The target is the Stage 0 sporulation protein A homolog from Eubacteriales, possibly a single domain of it.

Target sequence: MKIAICDDDKNELFRILSVLADYQTQRNIEFSYKPFDNSTELASNLLQEHYDIYLLDVVMPGLNGIELAKEIRSSDKAADIIFLTSSPEFAVESYTVKASNYLVKPV

Starting binder: SPEEEEAIIREQAARIYALMIINDREGAERVLDEAGITDERLRARIRERAARLAAEERRMIEEALDEIFINR

All structures and outcomes here are computed predictions, and none has been tested by experiment.

## Trial 1

Q: What do E56->A and E62->Y, in the binder's helix 3, do to the starting design?

A: The ranking barely moves, so the start remains the running best. Y62 extends E62's contact with target Y23 to V19, Q26 and R27, and hydrogen-bonds to Y23's backbone. However, A56 gives up target P106, and binder E57 loses its salt bridge to target R15. Gains and losses may cancel.

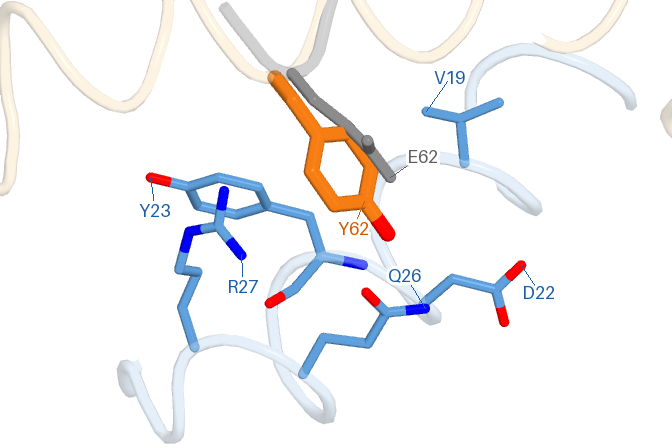
E62->Y near target V19, Y23, Q26 and R27, with the old side chain gray, the new one orange and target residues blue. In every panel, a dashed line is a polar contact in that particular model; the description keeps to bonds found in a majority of the models.

## Trial 2

Q: What if E62->Y comes with D66->R, also in helix 3?

A: This pair ranks lower and is dropped. Binder D66 packs against target Y23, hydrogen-bonds to it and forms a salt bridge with target R27. R66 keeps only a backbone hydrogen bond. Since Y62 was tolerated before, replacing the acid that pairs with R27 is the likelier cost.

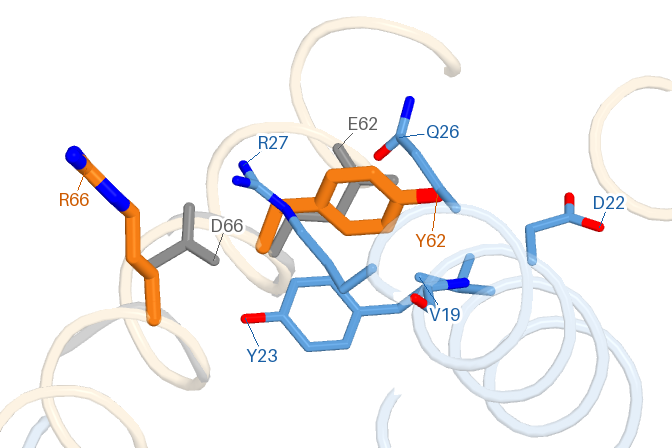
E62->Y and D66->R beside target Y23, Q26 and R27.

## Trial 3

Q: How does the binder respond to I21->V in helix 1 and R58->K in helix 3?

A: It ranks about the same, and neither is kept. V21 still rests against target R15, while K58 preserves the contact with target V19 and the salt bridge to D22. Both substitutions conserve the original chemistry.

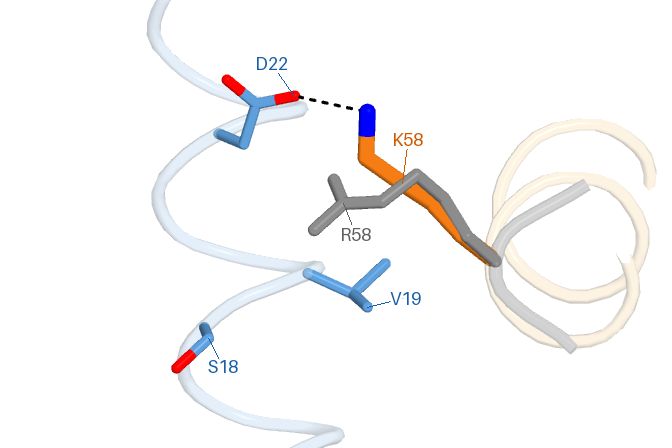
R58->K beside target S18, V19 and D22.

## Trial 4

Q: What follows from M20->Y and I22->M, both in helix 1?

A: The design ranks higher and becomes the running best, carrying both forward. The contacts explain little: binder position 20 has no steady target contact either way, and M22, unlike I22, just grazes target S18. Binder Y17 gains contact with target V107, so helix 1 may sit slightly differently.

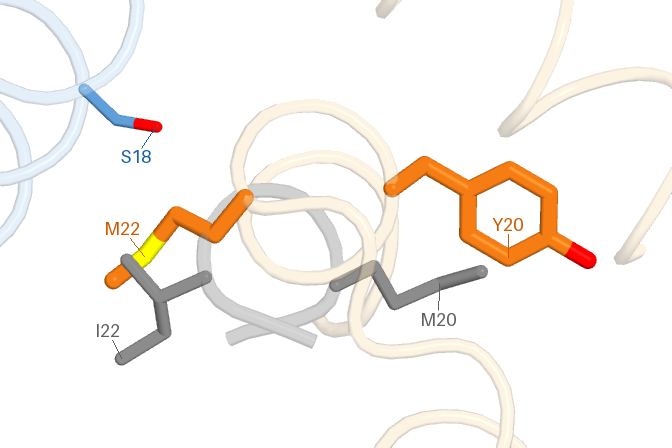
I22->M and M20->Y, with target S18.

## Trial 5

Q: What is the effect of Y17->F in helix 1 with I61->L in helix 3?

A: They are expected to reduce affinity and are discarded. Without the hydroxyl, binder residue 17 contacts target R15 in place of V107. L61 keeps target V19 but trades L84 for L55. This hydrophobic patch may prefer isoleucine's branching, though either substitution could be responsible.

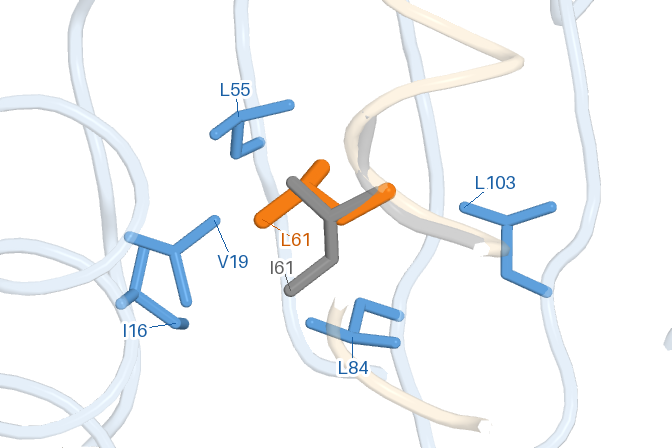
I61->L among target V19, L55, L84 and L103.

## Trial 6

Q: How do A18->F in helix 1 and F69->Y in helix 3 fare?

A: The variant ranks lower, leaving the running best unchanged. F18 meets target R15, as alanine already did. Y69 retains target M1, Y23 and I29 but loses I3, F31 and I53. A polar hydroxyl probably keeps the ring from settling into this nonpolar pocket.

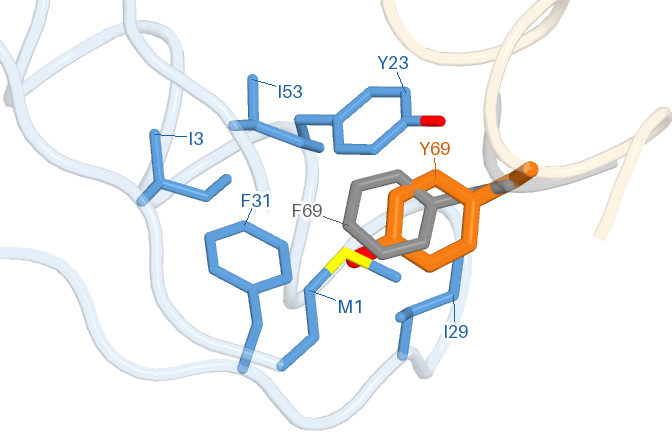
F69->Y among target M1, I3, Y23, I29, F31 and I53.

## Trial 7

Q: What happens with I61->D and L65->N in helix 3?

A: The design ranks far lower and is set aside. Binder I61 had covered target V19 and L84, and L65 lay against target Y23. The variant cannot be placed on the target with confidence, so its contacts are unknown. Burying polar groups against these hydrophobic surfaces would plausibly be costly.

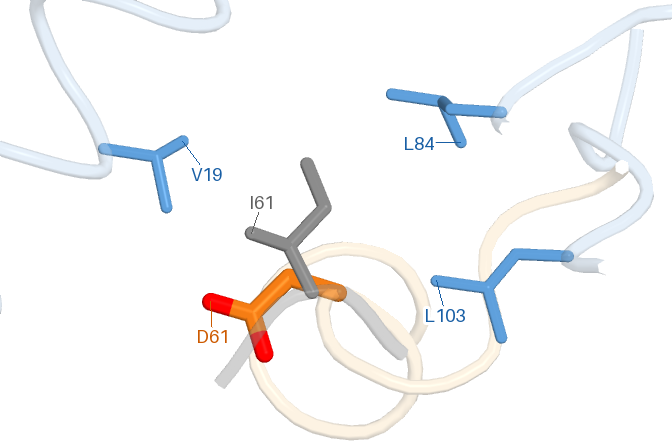
I61->D laid onto the earlier design's pose, with target V19, L84 and L103.

## Trial 8

Q: What comes of M22->F in helix 1 and R58->Y in helix 3?

A: Predicted affinity falls, and neither is retained. F22 packs against target F14 and R15, reaching beyond methionine's light touch on S18. Y58 still meets target V19, but its salt bridge to target D22 becomes a hydrogen bond. Losing that charge pairing may outweigh the added packing.

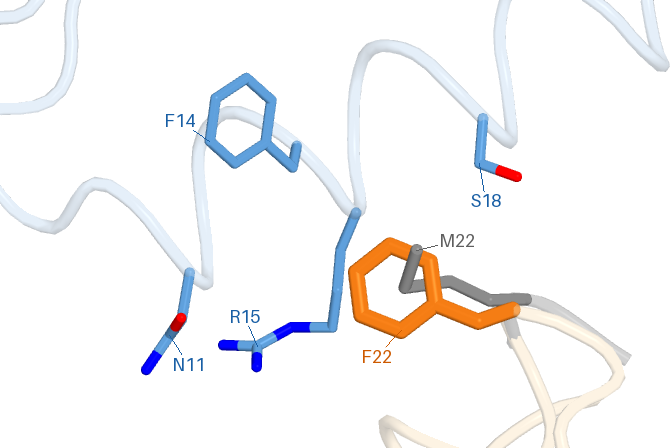
M22->F near target N11, F14, R15 and S18.

## Trial 9

Q: Where do L53->Q and D66->Y, in helix 3, leave the design?

A: It ranks far below the running best, which stays. Q53 exchanges packing on target P106 for a hydrogen bond to V107's backbone. Y66 only brushes target Y23, forfeiting the hydrogen bonds and the R27 salt bridge. Binder F69 also loses target I3 and I53, suggesting that the disturbance spreads along the helix.

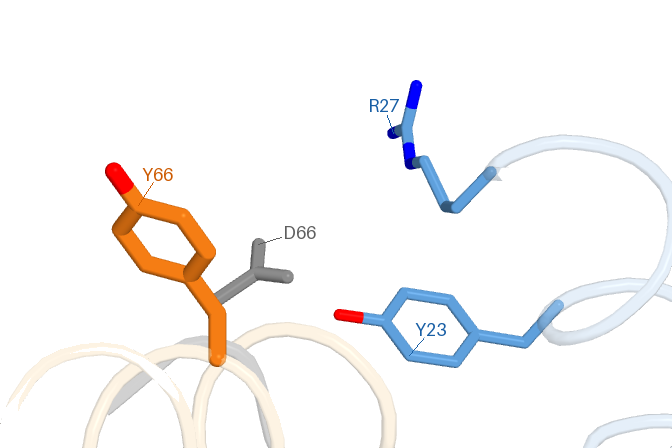
D66->Y beside target Y23 and R27.

## Trial 10

Q: And if L53->Q is paired with L65->K, in the same helix?

A: This is expected to reduce affinity greatly, and the pair is dropped. The leucines had packed against target P106 and Y23, respectively, and no reliable binding arrangement emerges without them. A charge at binder position 65 probably suits its nonpolar surroundings poorly, but Q53 may share the blame.

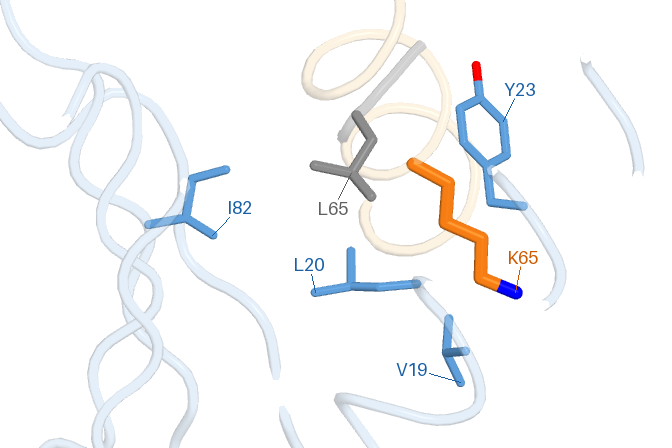
L65->K near target V19, L20, Y23 and I82.

## Trial 11

Q: What results from E62->I in helix 3 and R72->L at the binder's tail?

A: A lower ranking, so the running best holds. I62 contacts target Y23 just as glutamate did. L72 reaches target M1 but gives up the salt bridge to D80, which is a plausible cost. Binder F69 also loses target I3.

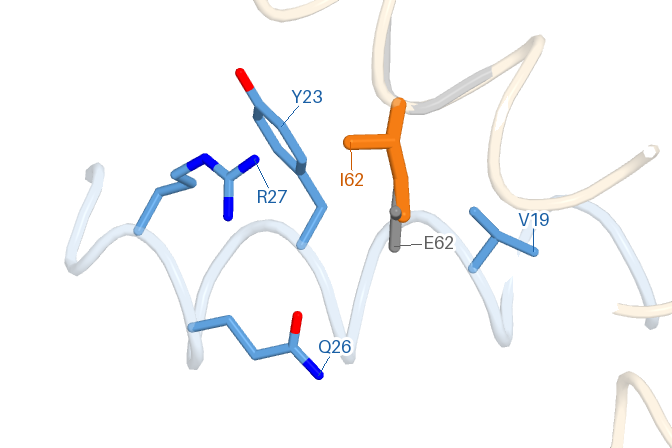
E62->I near target V19, Y23, Q26 and R27.

## Trial 12

Q: How do E57->R and I70->Q, in helix 3, affect the binder?

A: It ranks far lower, and both are discarded. R57 turns an unfavorable approach to target E12 into a salt bridge, but brings positive charge close to target K105. Q70 loses isoleucine's light contacts with target Y23, R27 and I29. The new repulsion, the lost hydrophobic cover or both may outweigh the bridge.

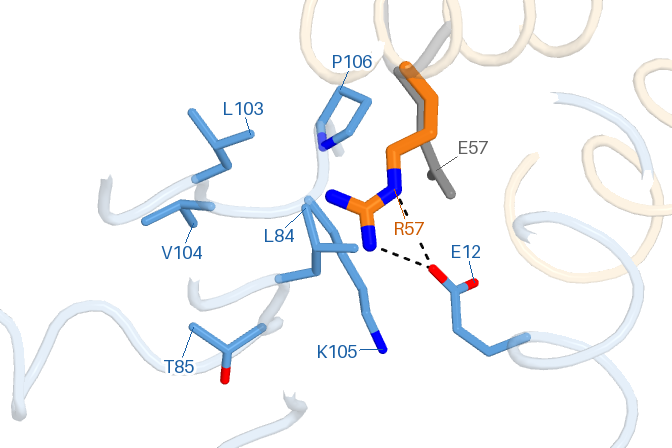
E57->R near target E12, K105 and P106.

## Trial 13

Q: What about I21->V in helix 1 together with E57->D in helix 3?

A: The pair is expected to enhance affinity and joins Y20 and M22 in the new running best. The shorter D57 avoids target E12 and forms a salt bridge with R15, keeping P106 while leaving K105. V21 stays against target R15 and adds a backbone hydrogen bond to S18. V21 brought no evident gain alongside K58, which points toward D57 without isolating it.

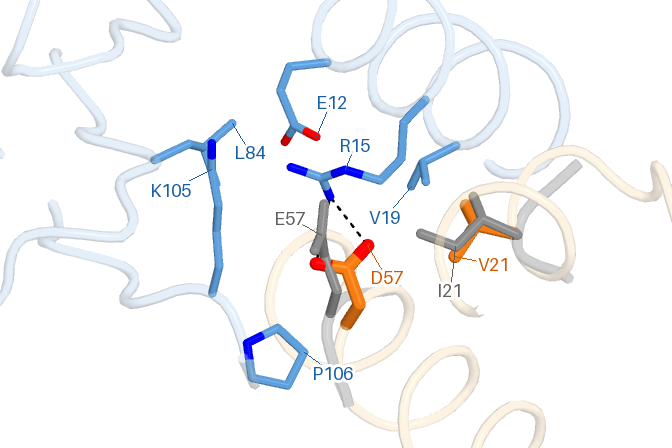
E57->D and I21->V, with target E12, R15, K105 and P106.

## Trial 14

Q: What do D57->E and I70->T do in helix 3?

A: The design ranks lower, so D57 and I70 stay. E57 keeps the salt bridge to target R15 but again approaches E12, suggesting that the acid's length matters. T70 also loses the light contacts with target Y23, R27 and I29, so the causes cannot be separated.

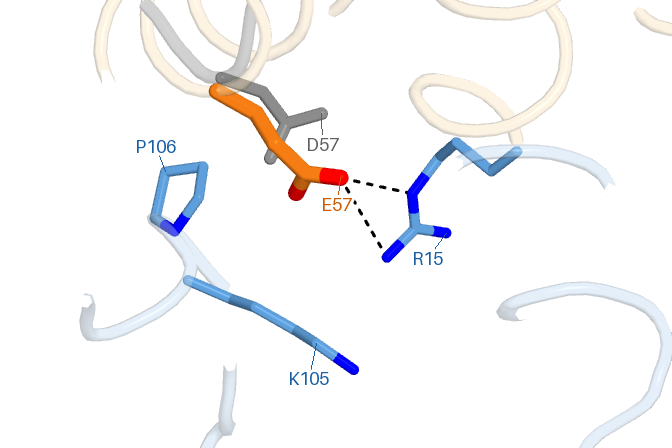
D57->E beside target R15, K105 and P106.

## Trial 15

Q: How does R58->H combine with F69->Y in helix 3?

A: The combination ranks far lower and is not kept. H58 touches target V19 but offers D22 a hydrogen bond in place of a salt bridge. Y69 again loses target I3, F31 and I53. Both changes echo earlier losses, at the same charge pair and the same pocket.

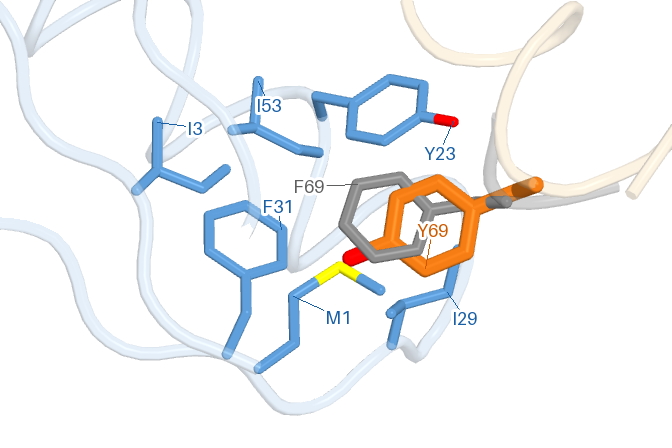
F69->Y with target M1, I3, Y23, I29, F31 and I53.

## Trial 16

Q: What is the outcome of M22->Y in helix 1 and L53->A in helix 3?

A: The ranking is essentially level, and the running best stands. Y22 keeps the contacts methionine now makes with target F14 and R15, and trades S18 for packing and a hydrogen bond at N11. A53 only skims target P106 and V107, where leucine packed. One substitution may offset the other.

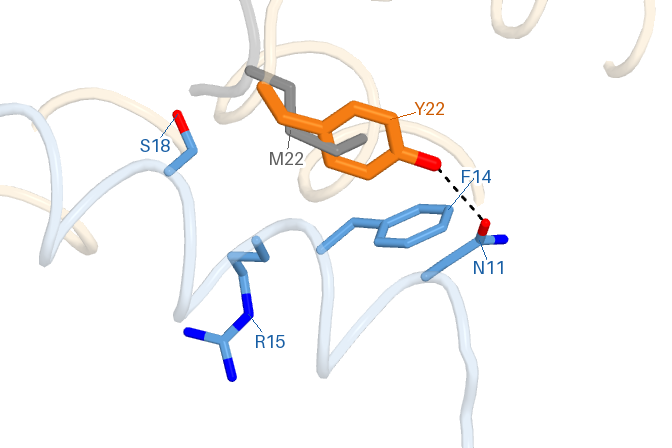
M22->Y near target N11, F14, R15 and S18.

## What the target wants

The best design comes from trial 13 and carries M20->Y, I21->V, I22->M and E57->D. It ranks far higher than the start, with a confidently predicted interface.

Final binder: SPEEEEAIIREQAARIYALYVMNDREGAERVLDEAGITDERLRARIRERAARLAAEDRRMIEEALDEIFINR

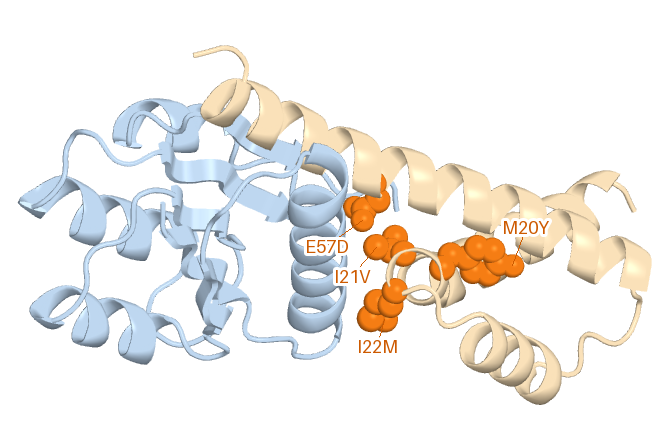
The final complex, with the target pale blue, the binder pale orange and side chains that differ from the start as orange spheres.

The predictions favor a hydrophobic face on binder helix 3: I61 against target V19 and L84, L65 against Y23, and F69 in the pocket lined by M1, I3, Y23, I29, F31 and I53. Binder L53, M60, A64 and I68 extend this face, and helix 1 adds V21 and M22 around target R15 and S18.

Around it, they favor matched charges: binder D57 with target R15, a positive residue at 58 with D22, D66 with R27, and R72 with D80. Binder positions 22 and 62 can accommodate tyrosine, without a demonstrated gain.

The models argue against polar residues at binder positions 61 and 65, a hydroxyl at 69, glutamine at 53, arginine at 57, loss of the charge pairs and replacing I70 with a polar residue. Because every substitution was tried in a pair, these individual preferences remain inferences.